An arginine stood out on an otherwise acidic helix of the target, a VOC family protein from a Nitrospinota bacterium. Two loops of the starting antibody Fv met at that residue.

Target sequence: MASDSPDSRPAVALGHVSLEVSDLPASAEFFTGLGMREIVLRDSFAVLELRGGSHLILNQAEGPVSPGTKVPFDLMVDDIEATRDAFEERGLSPSGFEKGQVHTEFTISGPDGCNVTMTSSHTSGRVV

Starting Fv: VH: QVQLQQSGPEDVKPGASVKISCKASGYKKSFLAHPLNWVKQSPGKGLEWLAHINLFLYTEYNPSLKSRATLTVDKSSSTVYLELRSLTSEDSSVYYCARGPWYGAKKPDSYWGQGTTVTVSS VL: DIVMTQTPSSLPVSLGDQASISCRSSQSFLYSSGKRYLEWYLQKPGQSPKLLIYKASNRLSGVPDRFSGSGSGTDFTLKISRVEAEDLGIYYCFQSLQLPPTFGAGTKLELK

Structure prediction before any mutation:
Amino acid sequence: MASDSPDSRPAVALGHVSLEVSDLPASAEFFTGLGMREIVLRDSFAVLELRGGSHLILNQAEGPVSPGTKVPFDLMVDDIEATRDAFEERGLSPSGFEKGQVHTEFTISGPDGCNVTMTSSHTSGRVV
Amino acid sequence: QVQLQQSGPEDVKPGASVKISCKASGYKKSFLAHPLNWVKQSPGKGLEWLAHINLFLYTEYNPSLKSRATLTVDKSSSTVYLELRSLTSEDSSVYYCARGPWYGAKKPDSYWGQGTTVTVSS
Amino acid sequence: DIVMTQTPSSLPVSLGDQASISCRSSQSFLYSSGKRYLEWYLQKPGQSPKLLIYKASNRLSGVPDRFSGSGSGTDFTLKISRVEAEDLGIYYCFQSLQLPPTFGAGTKLELK
């Protein structure tokens, strides 16, 4: 009986996601301010680390970045209400809550005017 | 404007424990919107960072504390506590709480408590 | 731990002098954004430390423009173009690039 259970810790994790940015130092500062760890900051790219060891790669864009674009990921936090209050205190002008069946969300605008979604924890208490 | 008010002086014996507090006021929504730090200043010595707690209640400690310290939070009173255990005369110092700036802000601010003197004497 | 070495330990001045304080880190910040994690503090007699400079060169709101910070890599400098009486006290550099964050030993700016 050596087969994996559906309750076993998943064997794979998200490794990398990428985002094109117009001002690399400003974007790195923004995301580290949200709770990421800076690993590398170079002239043309940055590597930031999320909880669990996933990386966000920031690439210096060669052309303009469209404002209002939704980034290709969201950020899960343990306490969505405390997080929104903290971001409001910081002057990040978070949106109101949007509530779904399994999670609550809000957005903030980053550099380049991109939209970043913060989402409530939705782990089922299983080890991840 | 944010203020950090610390508890009063402590006079204790070697081997005892002390629990000092830092109460935040003047914030709009969140007193841990920026990490709250503890900093030690010994007589005739410089500053030593001890620990911080962030808005997610994650803590980091200076290894120099040798696991003798614990940060706790009372959210209802907006107060962070630093407990120091197994005190020696080397722990006699002024202890500050401080909240650093968030550099994404247009006008970052920095706040320090008034300091708490801990004296460990036999 | 990153050791922050400040020189001089004591800097006697006359009012109106230029002052220069050096801070050197034991590890290079060149391959990271080390400037973003370097700060300068002033502690006046009987007071708590106060932030003056963040990101190596940015003045906090209300800090006079006679204060300037510069440097990168391992070498950082705080300059005061014309020292005033309110500038006297102990200056500390501080790094938060690597845990544990560390202060320099301080530089006492004092009258001759």

All structures and binding effects described here came from computational prediction, not from bench measurements. Binder residues are marked HC (heavy chain) or LC (light chain), and unmarked residues belong to the target. Numbering is sequential along each chain.

Initially, CDR-H1 lay along D85, A86, E88, E89 and the arginine, R90, which HC W102 also touched. CDR-H2 reached R51, V77 and D78, while basic LC residues paired with E29 and E38.

## HC Y103L + LC Y31R

This pair of swaps left predicted affinity about level. Leucine at HC 103 grazed E29, as tyrosine had. LC R31 lost the tyrosine's backbone hydrogen bond to R42 and only brushed I39 and V40, while LC R36 switched its salt bridge from E38 to E29. The starting design remained the current lead.

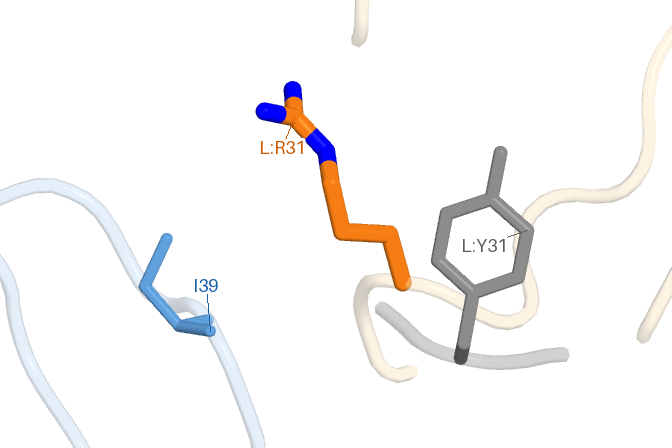
LC Y31R near I39, with the old binder laid onto the new pose, the old side chain gray, the new one orange and the target blue. In every panel, a dashed line is a polar contact in that particular model; some don't hold up in repeat predictions, and the text doesn't count them.

## HC L55G + LC S33D

This double mutant was expected to be a far weaker binder. HC L55 had lightly touched T83, A86 and R90, and LC S33 had skimmed E38. The mutant could not be placed reliably. Glycine may have loosened CDR-H2, or aspartate may have repelled E38.

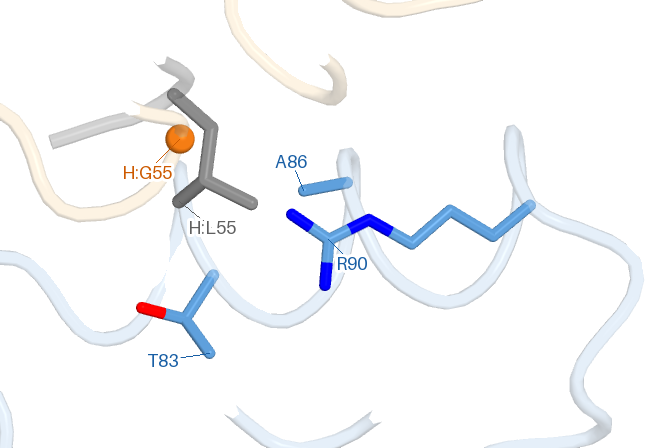
HC L55G with T83, A86 and R90.

## HC Y27H + HC A33Y

Predicted affinity fell sharply with these two swaps. HC A33 had nestled against A86 and E89 with a backbone hydrogen bond to R90, whereas HC Y27 had hardly reached E89. No trustworthy complex emerged. Tyrosine was plausibly too bulky for the alanine's place, although neither swap was tested alone.

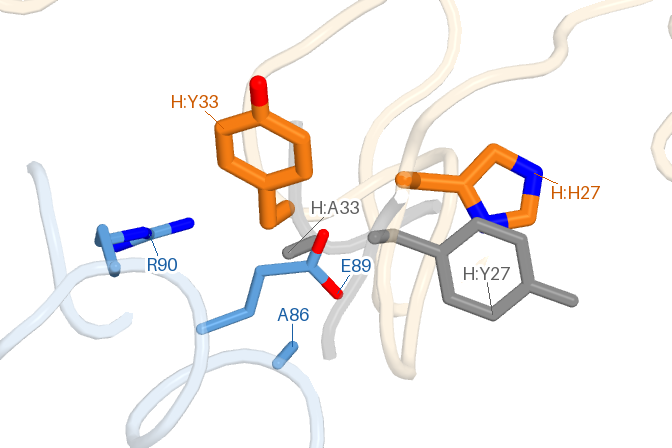
HC Y27H + HC A33Y with A86, E89 and R90.

## HC K28H

Histidine here made little difference to predicted binding. It kept the lysine's backbone hydrogen bond to E89, an interaction that needs no particular side chain. HC S30 gained a similar bond, without evident benefit.

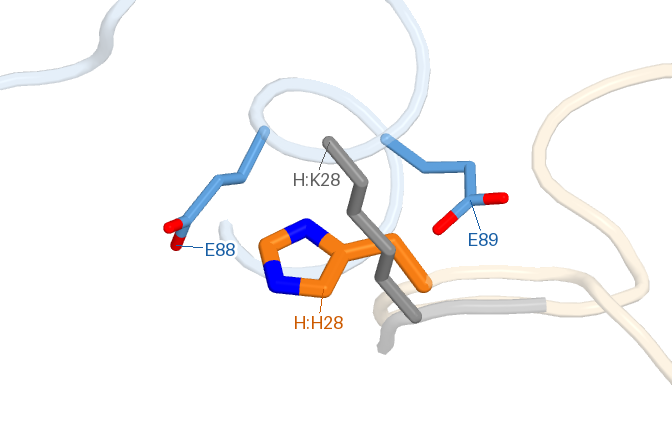
HC K28H beside E88 and E89.

## HC H34F

With this swap predicted affinity rose greatly, and the mutant became the current lead. Histidine had rested on R90, and phenylalanine covered both R90 and E89. A nonpolar ring probably suited the hydrocarbon stems of these charged side chains better. Elsewhere, HC S30 gained a backbone hydrogen bond to E89, HC Y103 met E29 and HC A105 met R90, while HC W102 left L92.

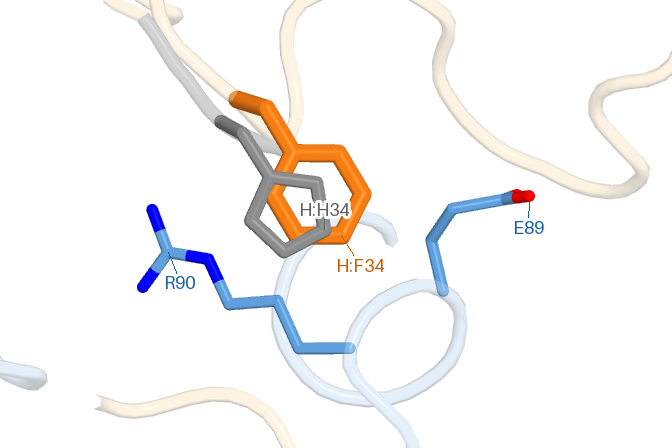
HC H34F with E89 and R90.

## HC G104L

The leucine mutant was expected to be a weaker binder than the current lead. The CDR-H3 glycine had only skirted E29, G33 and L92. Leucine pressed against E29 and F30, but HC A105 and HC K106 lost their hold on R90, and HC F56 left D78. The added bulk may have displaced the loop.

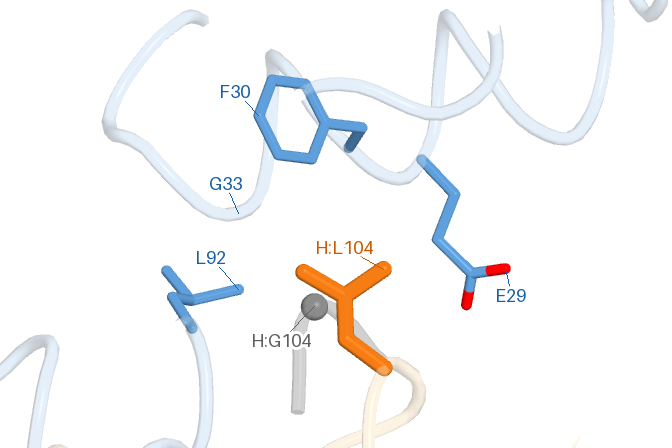
HC G104L among E29, F30, G33 and L92, with the old binder overlaid on the new pose.

## HC K28E

Reversing this charge left predicted affinity essentially unchanged. The backbone hydrogen bond to E89 persisted, as it had with histidine. Even beside an acidic helix, this position seemed to work through its main chain.

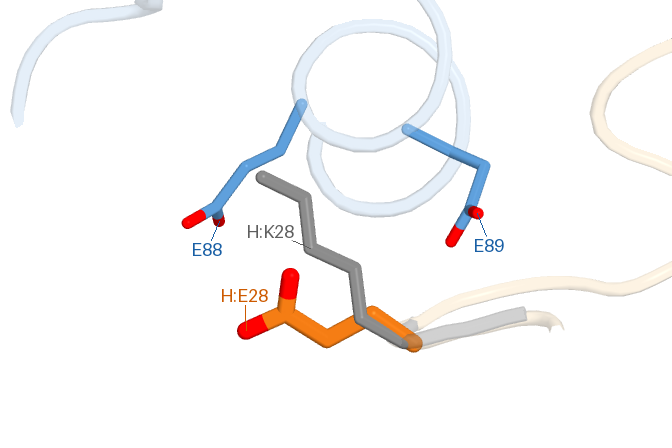
HC K28E beside E88 and E89.

## HC K106H

This CDR-H3 mutant was predicted to bind about as well as the current lead. Lysine had shared a main-chain hydrogen bond with R90, whereas histidine found no lasting contact. HC A105 also left R90 and HC Y58 lost its bond to D78, while HC L55 gained A86. The contacts did not explain why these losses cost so little.

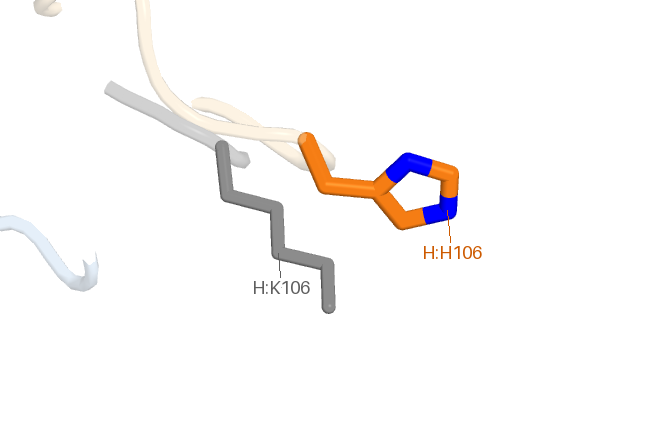
HC K106H, with the old binder overlaid on the new pose and no target residue close enough to draw.

## HC S30V

Predicted affinity fell when valine replaced this serine. Serine had touched D85 and made a backbone hydrogen bond to E89. Valine lay against D85 and A86 without that bond, perhaps because its branched side chain shifted CDR-H1. HC K29 traded packing on E88 for a salt bridge, and HC F56 lost V77.

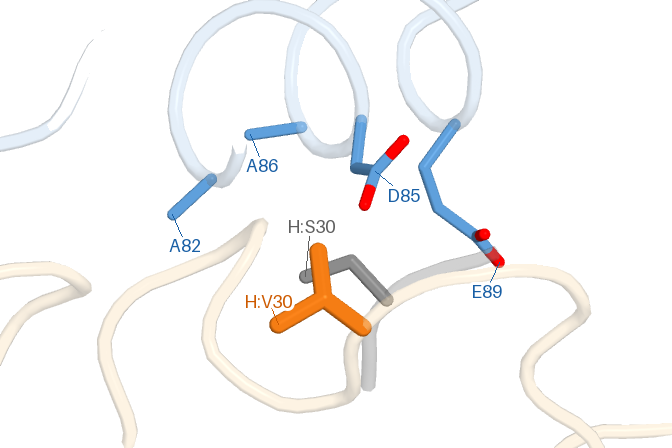
HC S30V with A82, D85, A86 and E89.

## HC F34Q + LC S32Q

The two glutamines gave what was expected to be a much weaker binder. HC Q34 scarcely reached R90, where phenylalanine had covered E89 and R90. LC 32 exchanged a faint contact with E38 for one with L41. Among other shifts, HC Y27 left E89 and HC F56 left D78 and D79. Losing the ring seemed the likelier cause, but the swaps were not separated.

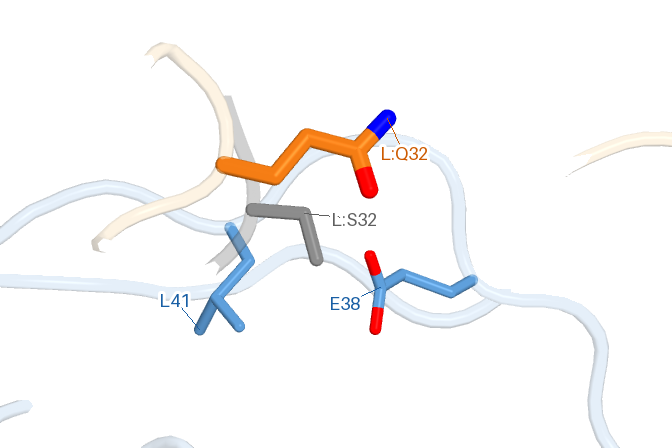
LC S32Q with E38 and L41, with the old binder overlaid on the new pose.

## HC F56Y

Tyrosine at this CDR-H2 position was expected to make a stronger binder, and it joined HC H34F in the current lead. Phenylalanine had lain against V77, D78 and D79. Tyrosine kept V77 and D79 and hydrogen-bonded to T83. Its hydroxyl probably suited a patch that mixes nonpolar and polar groups.

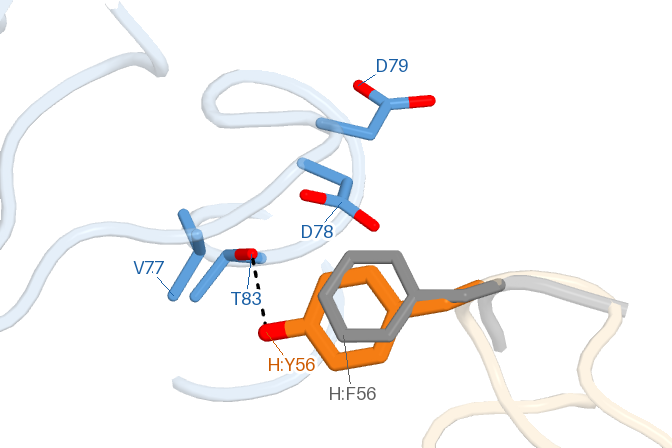
HC F56Y with V77, D78, D79 and T83.

## HC A105S

Predicted affinity held steady with serine here, so the current lead stood. Alanine had only grazed R90 in that lead, and serine had no consistent partner. LC Y31 picked up V40, while LC S32 lost a hydrogen bond to E38.

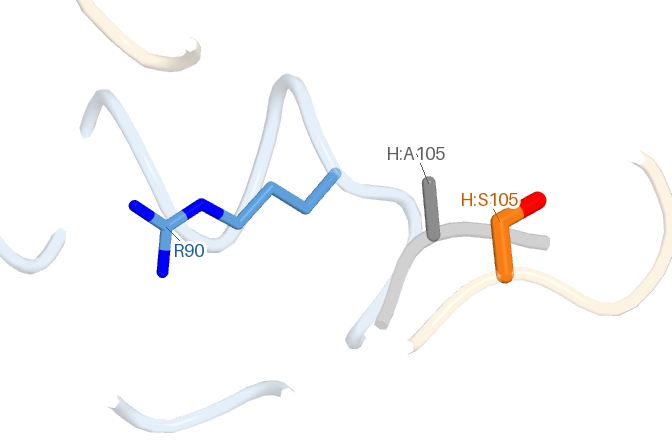
HC A105S with R90.

## HC A105S + LC P101G

Together these swaps raised predicted affinity, and both were carried forward. HC S105 again gave up the alanine's faint touch on R90, and LC 101, in CDR-L3, had no stable target contact before or after. Because serine alone had been neutral, the gain pointed to glycine, by itself or in combination.

Removing proline may have let neighbouring loops resettle. LC K35 formed a salt bridge with E38 as LC S32 and LC R36 lost their bonds to it. LC Y37 hydrogen-bonded to E29, and HC L55 settled against R90.

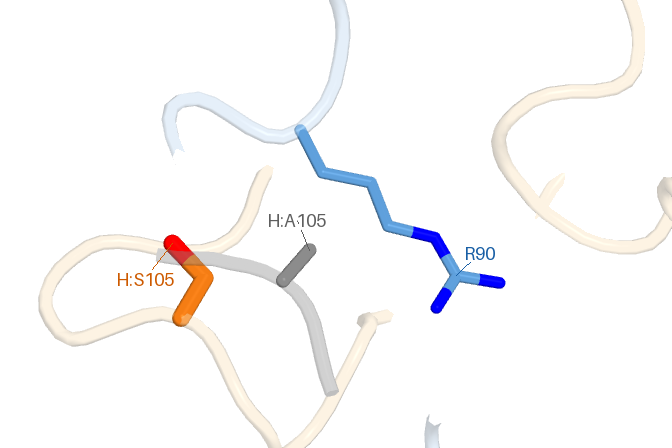
HC A105S in the double mutant, with R90.

## HC Y56M + HC Y103E

Predicted affinity dropped steeply for this pair. In the current lead, HC Y56 had contacted L34, V77 and T83 and hydrogen-bonded to the L34 backbone. Methionine lay against D78, D79 and T83 with no such bond. HC Y103 had brushed E29, whereas glutamate touched T32 and brought negative charge close to E38. LC Y37 also lost its bond to E29. Either the missing tyrosine at HC 56 or charge repulsion could have been responsible.

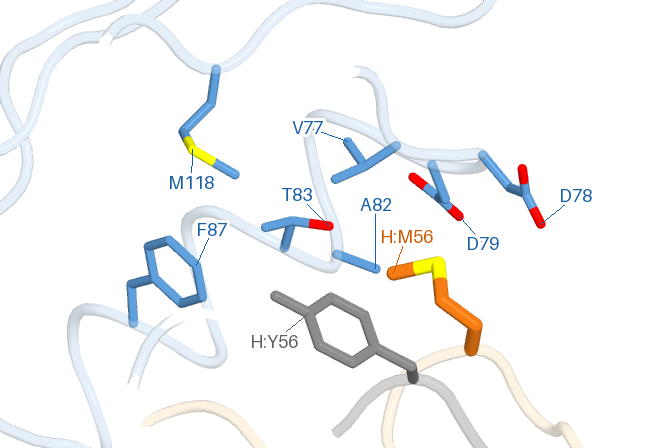
HC Y56M with V77, D78, D79, A82, T83, F87 and M118.

## The overall best

The best design carried HC H34F + HC F56Y + HC A105S + LC P101G. It was expected to be a far stronger binder than the start, and its interface was modelled with confidence.

Final Fv: VH: QVQLQQSGPEDVKPGASVKISCKASGYKKSFLAFPLNWVKQSPGKGLEWLAHINLYLYTEYNPSLKSRATLTVDKSSSTVYLELRSLTSEDSSVYYCARGPWYGSKKPDSYWGQGTTVTVSS VL: DIVMTQTPSSLPVSLGDQASISCRSSQSFLYSSGKRYLEWYLQKPGQSPKLLIYKASNRLSGVPDRFSGSGSGTDFTLKISRVEAEDLGIYYCFQSLQLPGTFGAGTKLELK

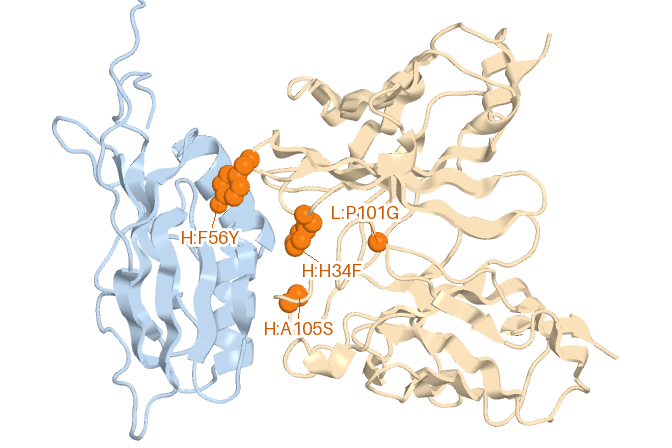
The whole final complex, with the target pale blue, the binder pale orange and the side chains that differ from the start as orange spheres.

The predictions favored a binder that held CDR-H1 against the helix from D85 to R90, with backbone hydrogen bonds to E89 and phenylalanine at HC 34 against R90. HC L55 and HC W102 also lay against that arginine. Serine was preferred to valine at HC 30, while HC 28 tolerated either charge. HC 56 did best as tyrosine, which offered both a ring and a hydroxyl. LC K35, LC Y37 and LC K55 supplied basic or hydrogen-bonding partners for E38 and E29, and glycine at LC 101 appeared to help indirectly.

The predictions argued against bulk at HC 104. Less certainly, since the evidence came from paired swaps, they also disfavored a large residue at HC 33, glutamine at HC 34, glycine at HC 55, methionine at HC 56 and acidic side chains near E38.